Scientist: The target is a BON domain-containing protein from the Sinorhizobium/Ensifer group.

Target sequence: MFGLTFASHTTSQRYDIVGVMAVTTAIAYCENLTEIDISVTHERGVIYLDGVVPSITAWEEAQKVANEVTGSPIRNRLRVAS

Starting nanobody, with residues numbered sequentially along the chain: EVQLVESGGGLVQPGGSLRLSCAASGRTSSIKVMAWFRQAPGQEREFVAGIILINGSILYADSVRGRFTNSRDNSKNTLYLQMNSLRAEDTAVYYCAALALTPEGSEKRRVFDFYWGQGTLVTVSS

Predicted structure:
């Protein structure tokens, strides 16, 4: 069950906030990401991830967990700390 | 399963206040987000306020920011919406909603189920 789809989606203007909350929550519960400050926003049907992560593995995990909980396209703008 | 029961709706004068409650039961440990939505007659259901339970982040619709306060009691099973400075346009059925994390069997995806309460009517007489 895709957790962001319910009924006929008669609340289309509110769709993005549910997606932001779902992605933010999934990231917050991911143990590999719990100490990383990742910003989640929504613009014109696209979810954006911003922040600094310690590794490419963390970058990839953030992408993965976001994709698992939303059907919206993900624009992953996280930077890997060098 | 998660069950949500709203209460606290009623008739109030413009400028008045009401406090809505939403009691959650069932698989409450799986709940990760609780929120309020509302639907006025002839209108689409709209987001009002939400709280992300792990870190307490609160989001508000612009139309209610500064007038409504979302909170939980210490048991974490009850969501409150304190509504102040009520206006006629706040008249609606208010729904509690929950986003609950449901593990898939052998799948390694996180899946969220969305639950609705039955709604509680708020009428602000003009």

Every structure here is computed, and every change in binding is read from how a structure prediction model rates each variant's interface, not from a measurement.

The first variant is L53F+L99R+R110P+V111A. L53, in CDR2, has no steady contact. The other three are in CDR3: L99 packs against the target's A22, R110 lightly touches A26, Y29 and V69, and V111 grazes G3. Does the L53F+L99R+R110P+V111A variant lose affinity for the target?

Colleague: Yes, predicted affinity is lost, and the starting design stays as the current lead. The model offers no reliable placement for the new side chains. L99R puts a charge where a nonpolar residue met A22, which may hurt, but four mutations arrive together and none can be singled out.

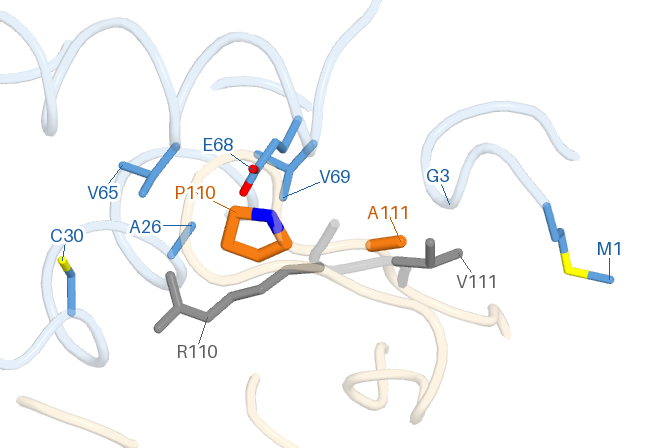
R110P and V111A laid onto the earlier design's pose, old side chains gray, new ones orange and target residues blue, including the target's G3, A26 and V69. The close-ups each come from a single predicted structure, whose polar contacts are dashed; the discussion ignores those that don't recur across predictions.

Scientist: Next, a single mutation in CDR2, I52D. I52 packs against the target's M21 and T24. Characterise the effect of I52D on binding to the target.

Colleague: Unfavourable: predicted binding suffers, so the lead is unchanged. No trustworthy pose comes back, so D52's contacts are unknown. The likely reason is that a negative charge is a poor replacement for a nonpolar side chain beside M21.

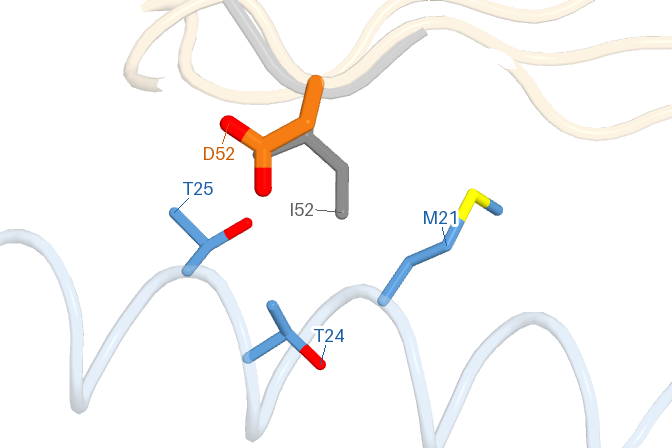
I52D laid onto the earlier design's pose, with the target's M21, T24 and T25.

Scientist: Now four CDR3 mutations, K108Y+R110H+F112T+D113W. K108 lightly touches the target's E68, and R110 brushes A26, Y29 and V69. F112 packs on T25 and pairs backbone to backbone with G3. D113 has no steady contact. Could you give me your verdict: a help, a hindrance, or neither for binding the target?

Colleague: Neither, really; the predicted binding is about the same, and the variant isn't carried forward. Its pose is too uncertain to say what the new residues touch. The contacts don't explain the result: individual gains and losses could be cancelling out.

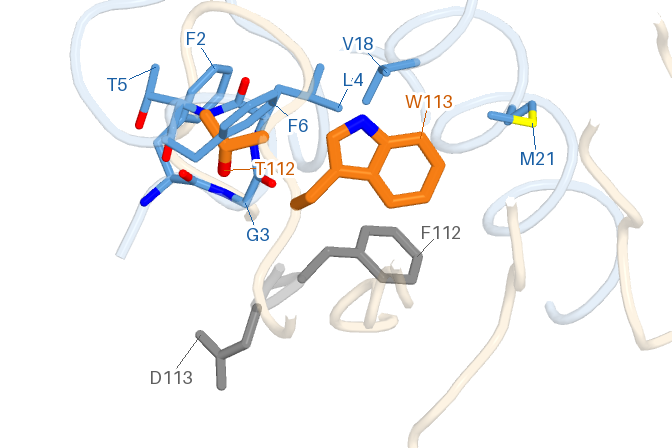
F112T and D113W laid onto the earlier design's pose, with target residues including G3, F6, V18 and M21.

Scientist: In CDR1, K32 packs against the target's T25 and Y29. True or false: K32L makes the binder a weaker binder of the target.

Colleague: True, it is predicted to become weaker, and the current lead stands. L32 has no dependable placement. Leucine is nonpolar and has no charge, so it can't replace lysine's polar end; that may be what is missed near T25 and Y29.

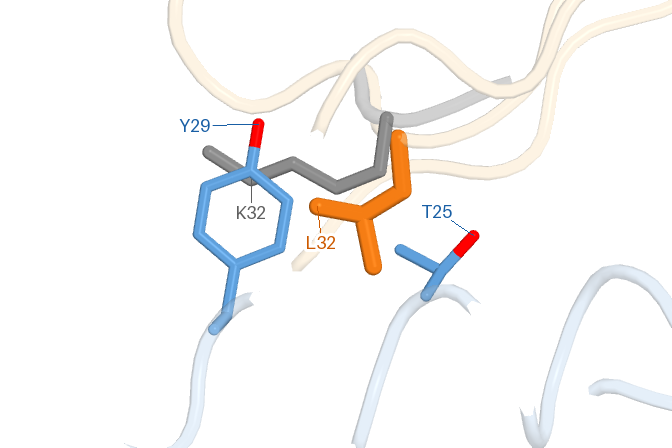
K32L laid onto the earlier design's pose, with the target's T25 and Y29.

Scientist: Back to CDR3 and R110, with its light contacts to the target's A26, Y29 and V69. This time it is R110E alone. Does the R110E variant lose affinity for the target?

Colleague: No, it gains predicted affinity and becomes the current lead. The pose shifts. E110 now packs on the target's F6 and pairs through its backbone with T5 and A7. F112 pairs with A7 in the same way, while F37 and W116 reach Y15. Much of the gain may come from the new placement rather than the glutamate side chain, since the new hydrogen bonds at 110 are backbone ones.

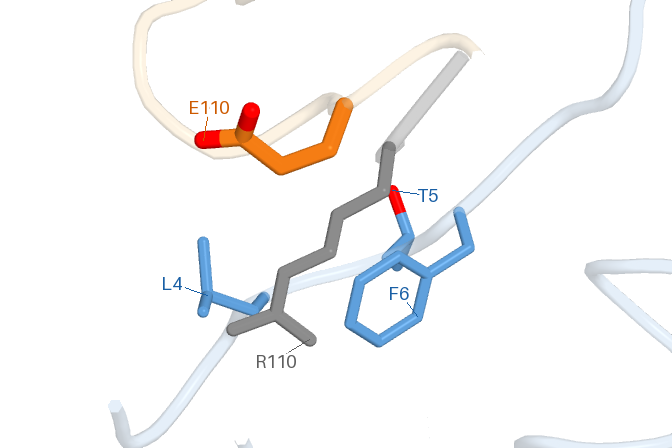
R110E, with the old binder laid onto the new pose, and the target's L4, T5 and F6.

Scientist: On that lead, I54 in CDR2 packs against the target's A28 and Y29. Characterise the effect of I54M on binding to the target.

Colleague: Unfavourable: binding is predicted to suffer, and the R110E design remains the lead. The model gives no firm position for M54. Both side chains are nonpolar, so simple chemistry doesn't account for the loss, and nor do the contacts.

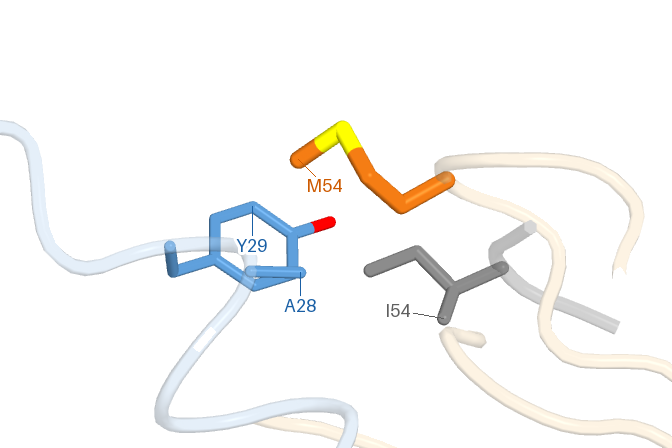
I54M, with the target's A28 and Y29.

Scientist: Then G50K+I52L+L59F+F112R. Three are in CDR2: G50 just touches the target's M21, I52 packs on M21 and T24, and L59 packs on I17 and M21. In CDR3, F112 packs on A22, T25 and V69 and pairs by backbone with A7. Your verdict: a help, a hindrance, or neither?

Colleague: A hindrance, and a large one by prediction. The lead doesn't change, and no confident interface is left to inspect. Two of the mutations, G50K and F112R, bring positive charge to places that face largely nonpolar target residues. That is a plausible cause, though the set can't show which mutation matters.

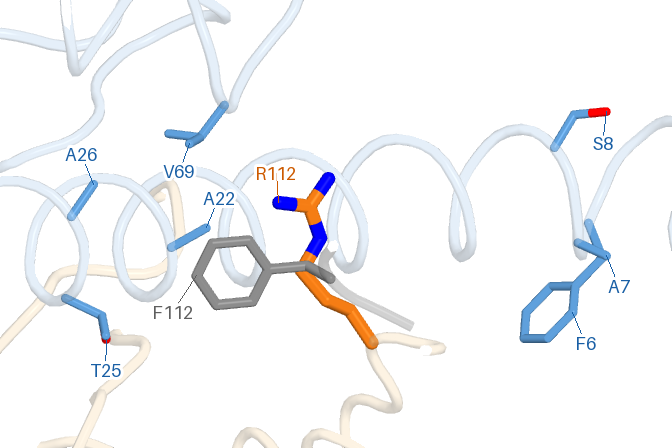
F112R, with target residues including A7, A22, T25 and V69.

Scientist: V111, in CDR3, lightly touches the target's A7 and H9. True or false: V111R makes the binder a weaker binder of the target.

Colleague: True, the model expects weaker binding, so the mutation is left out. R111 can't be placed with confidence. Arginine is much larger than valine and charged, which may not suit this pose.

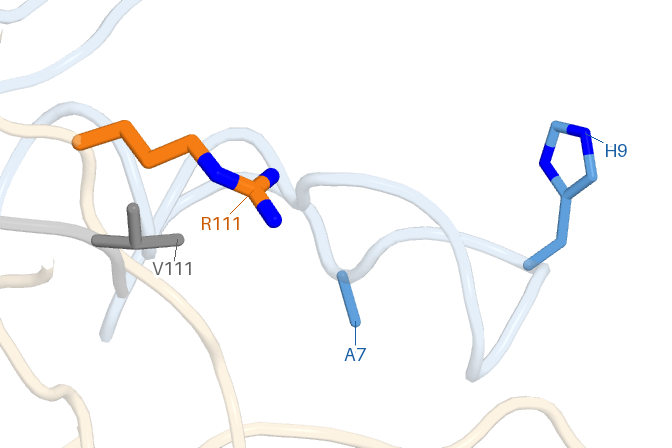
V111R, with the target's A7 and H9.

Scientist: The next variant combines I52S+I54M+V111R+F114W. In CDR2, I52 packs on the target's M21 and T24, and I54 on A28 and Y29. In CDR3, V111 grazes A7 and H9, and F114 packs on V18. Does this variant lose affinity for the target?

Colleague: No, it gains predicted affinity, and all four mutations pass into the new lead. The binder adopts a different pose. S52 keeps M21, M54 packs on T25, A28 and Y29, and R111 now lies against E68, an oppositely charged partner. W114 still packs on V18, and its side chain hydrogen-bonds to the backbone of V69. I54M and V111R each looked worse alone in the earlier pose, so their value probably depends on context, and the gain belongs to the set.

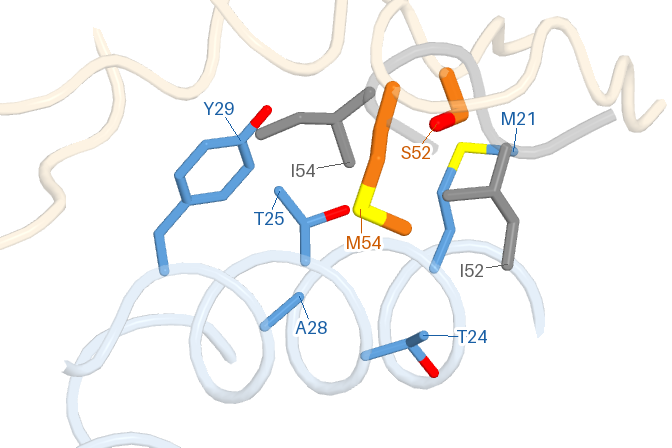
I52S and I54M, with the target's M21, T24, T25, A28 and Y29.

Scientist: W114 can be tested by itself, then. It packs on the target's V18 and bonds to the backbone of V69. Characterise the effect of W114F on binding to the target.

Colleague: Unfavourable, and strongly so: predicted binding drops far, and W114 stays in the lead. F114 has no reliable pose. Phenylalanine is aromatic too, but smaller, and its side chain can't make that hydrogen bond, which probably explains the loss in this pose.

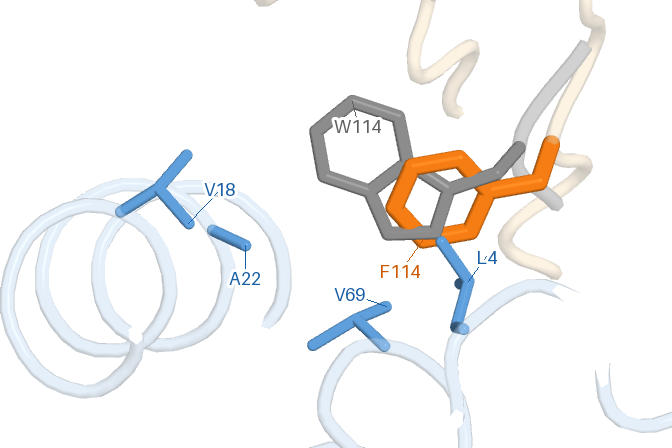
W114F laid onto the earlier design's pose, with the target's L4, V18, A22 and V69.

Scientist: In CDR2, S57 only brushes the target's M21. What is your verdict on S57N: a help, a hindrance, or neither?

Colleague: Neither, really. Predicted binding is about the same, and the lead keeps S57. N57 brushes M21 just as lightly. One small polar residue replaces another at the edge of the contact, so little change is unsurprising.

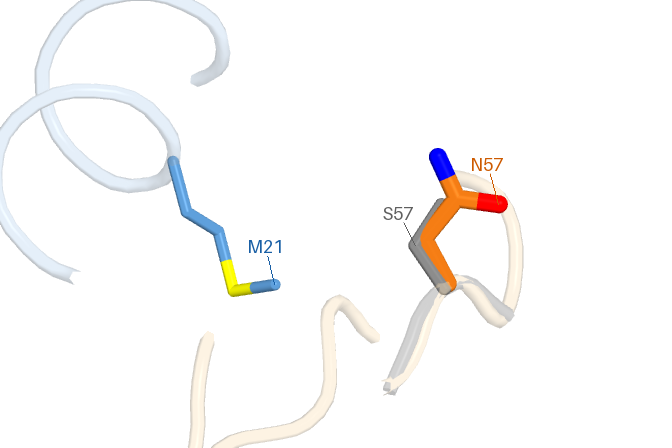
S57N, with the target's M21.

Scientist: Now S52N+L59W+L99I+R111L. S52 and L59, in CDR2, both pack on the target's M21, with L59 also on I17. In CDR3, L99 packs on A22 and V69, and R111 on E68. True or false: this variant is a weaker binder of the target.

Colleague: True, and by a wide margin in the prediction. The lead is unchanged, and the modelled interface is no longer dependable. R111L removes the positive charge facing E68, a likely cost, but the other three mutations may contribute as much.

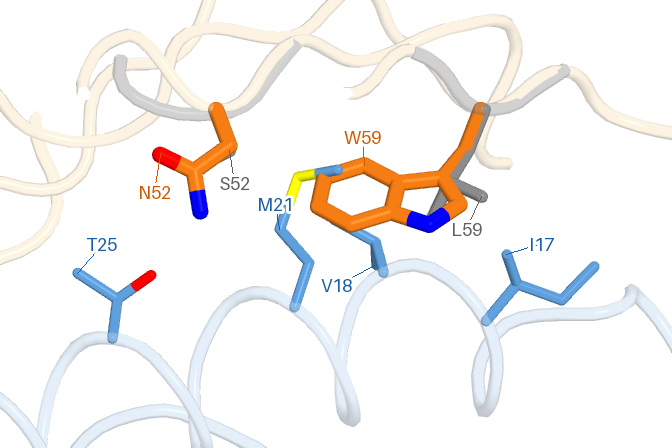
S52N and L59W laid onto the earlier design's pose, with the target's I17, V18, M21 and T25.

Scientist: Another set is V33T+S57I+L99M+W114N. V33, in CDR1, packs on the target's M21 and T25, and S57, in CDR2, brushes M21. In CDR3, L99 packs on A22 and V69, while W114 packs on V18 and bonds to V69's backbone. Does the variant lose affinity for the target?

Colleague: Yes, a great deal of predicted affinity is lost, and nothing is carried forward. No confident pose remains. W114N gives up a large aromatic side chain, and W114F alone already did badly, so that mutation is a fair suspect. The other three can't be cleared.

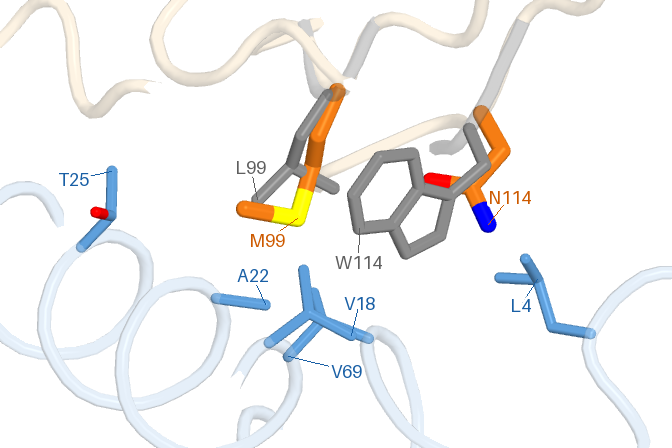
L99M and W114N laid onto the earlier design's pose, with target residues including V18, A22 and V69.

Scientist: M54, in CDR2, packs on the target's T25, A28 and Y29. Characterise the effect of M54L on binding to the target.

Colleague: Neutral: predicted binding is essentially unaltered, and the lead keeps M54. L54 packs on the same three residues. Around it, S52 gains a hydrogen bond to T25 and F112 reaches V65 and E68, but K32 loses T25 and F112 loses T25 and Y29. Leucine and methionine are both nonpolar and similar in size, which fits the result.

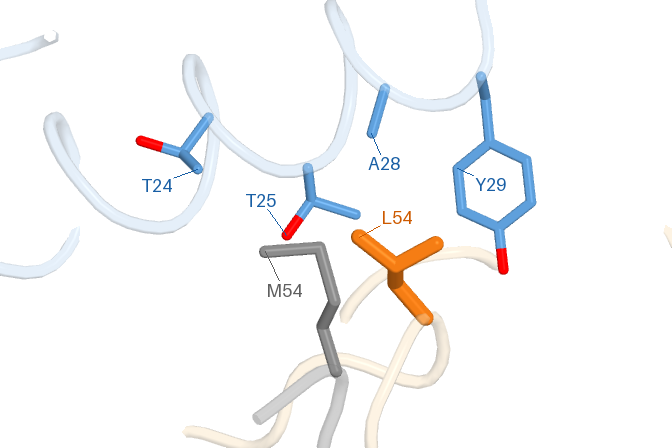
M54L, with the target's T24, T25, A28 and Y29.

Scientist: Position 110 again, in CDR3. In the current lead's pose, E110 has no steady contact with the target. Your verdict on E110P: a help, a hindrance, or neither?

Colleague: A help, by prediction, and P110 enters the current lead. It packs on the target's Y29 and C30. Elsewhere, F37 reaches V18, E46 forms a salt bridge with R14, and K108 pairs by backbone with E31. An uncharged, nonpolar side chain probably suits the spot beside Y29 and C30 better than glutamate does.

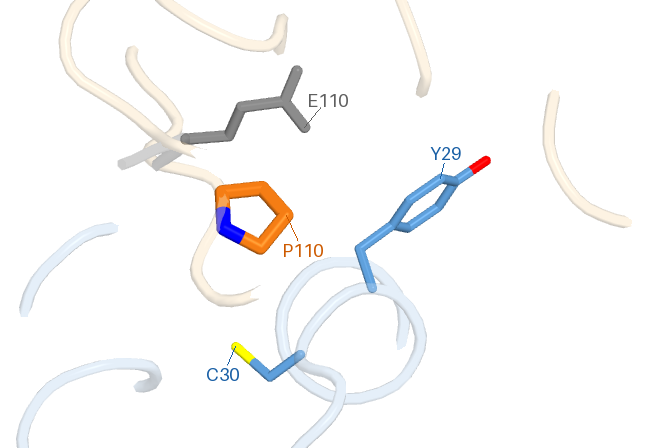
E110P, with the target's Y29 and C30.

Scientist: S57 still only brushes the target's M21. True or false: S57Q makes the binder a weaker binder of the target.

Colleague: False; its predicted binding barely shifts, and S57 stays in the lead. The longer Q57 does pack on M21, but M54 loses its contact with Y29. Those changes may offset each other.

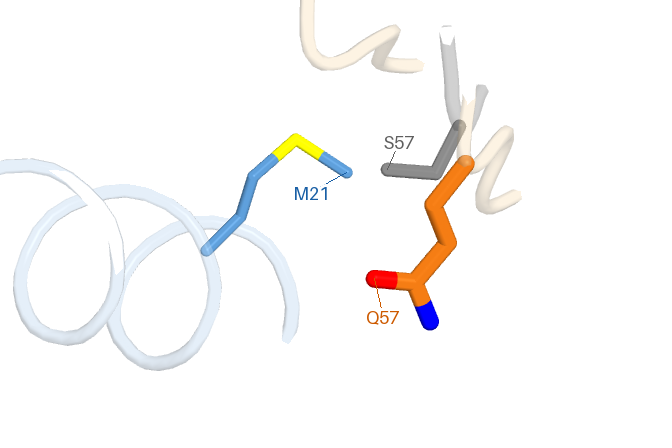
S57Q, with the target's M21.

Scientist: Next is L59G+T102L+E107K+D113N. L59, in CDR2, packs on the target's I17 and M21. The rest are in CDR3: E107 lightly touches Y29, while T102 and D113 have no steady contact. Does this variant lose affinity for the target?

Colleague: No, it gains predicted affinity, and all four mutations are adopted. G59 barely touches I17 and M21, and L102 and N113 still lack steady contacts. K107 packs on E31 and pairs with it by backbone, taking over from K108. Also, K32 hydrogen-bonds to Y29, M54 reaches T24 and L101 packs on Y29, though V33 loses T25. Swapping a negative charge for a positive one beside E31 is a likely contributor, but no mutation is isolated.

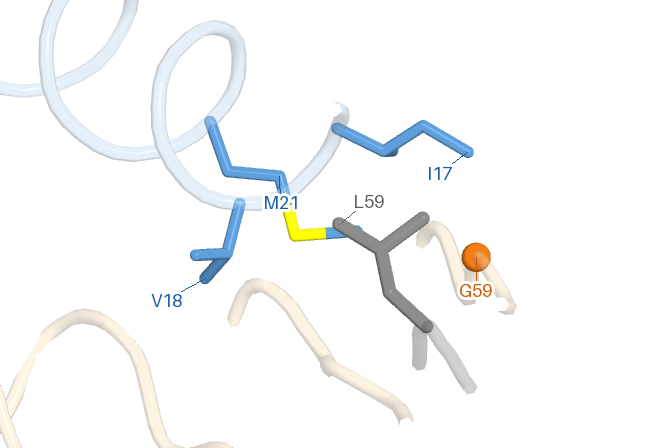
L59G, with the target's I17, V18 and M21.

Scientist: Which design finishes as the overall best?

Colleague: That last variant. Against the start it carries I52S+I54M+L59G+T102L+E107K+R110P+V111R+D113N+F114W, and its predicted binding is far better.

Final sequence: EVQLVESGGGLVQPGGSLRLSCAASGRTSSIKVMAWFRQAPGQEREFVAGISLMNGSIGYADSVRGRFTNSRDNSKNTLYLQMNSLRAEDTAVYYCAALALLPEGSKKRPRFNWYWGQGTLVTVSS

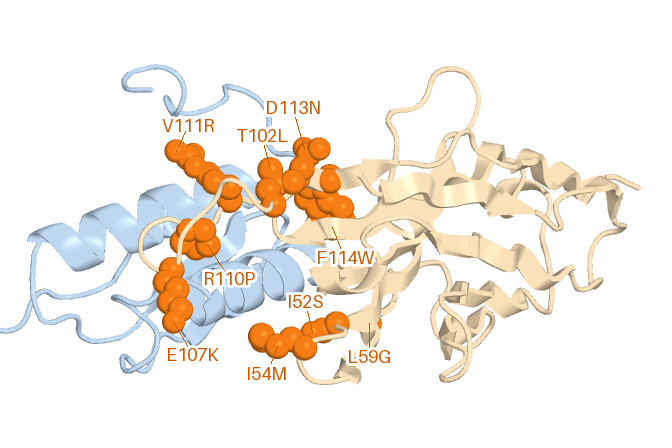
The whole final complex, target pale blue and binder pale orange, with the side chains that differ from the start as orange spheres.

Scientist: So what does this target want from a binder?

Colleague: The predictions favor a mostly nonpolar centre with well-placed charges at its rim. W114 has the clearest support: it packs on the target's Y15 and bonds to V69's backbone, and in the pose where it was tested, even phenylalanine fell far short. F112 and L99 fill the nonpolar area around A22 and V69. L99 was only ever replaced within losing sets, while F112T sat in a set that changed little, so the case for both is softer.

At 54, a nonpolar side chain suits T25 and A28; methionine and leucine are interchangeable in the later pose. At 52, a small serine works beside M21, whereas aspartate in the original pose did not. Position 57 tolerates serine, asparagine or glutamine. Position 59 is unsettled, since glycine appears only in a winning set and larger aromatics only in losing ones.

At the rim, lysine at 32 suits T25 and Y29, and leucine there was worse. Positive residues at 107 and 111 can meet E31 and E68, though R111 helped only as part of a set and failed alone in an earlier pose. Proline at 110 suits Y29 and C30 in the later pose.

What to avoid is charge against the nonpolar centre, and positive charge near the target's own: R45 and R109 still lie close to R14 and K64, and neither has been tested. Above all, a mutation is best judged again whenever the pose changes.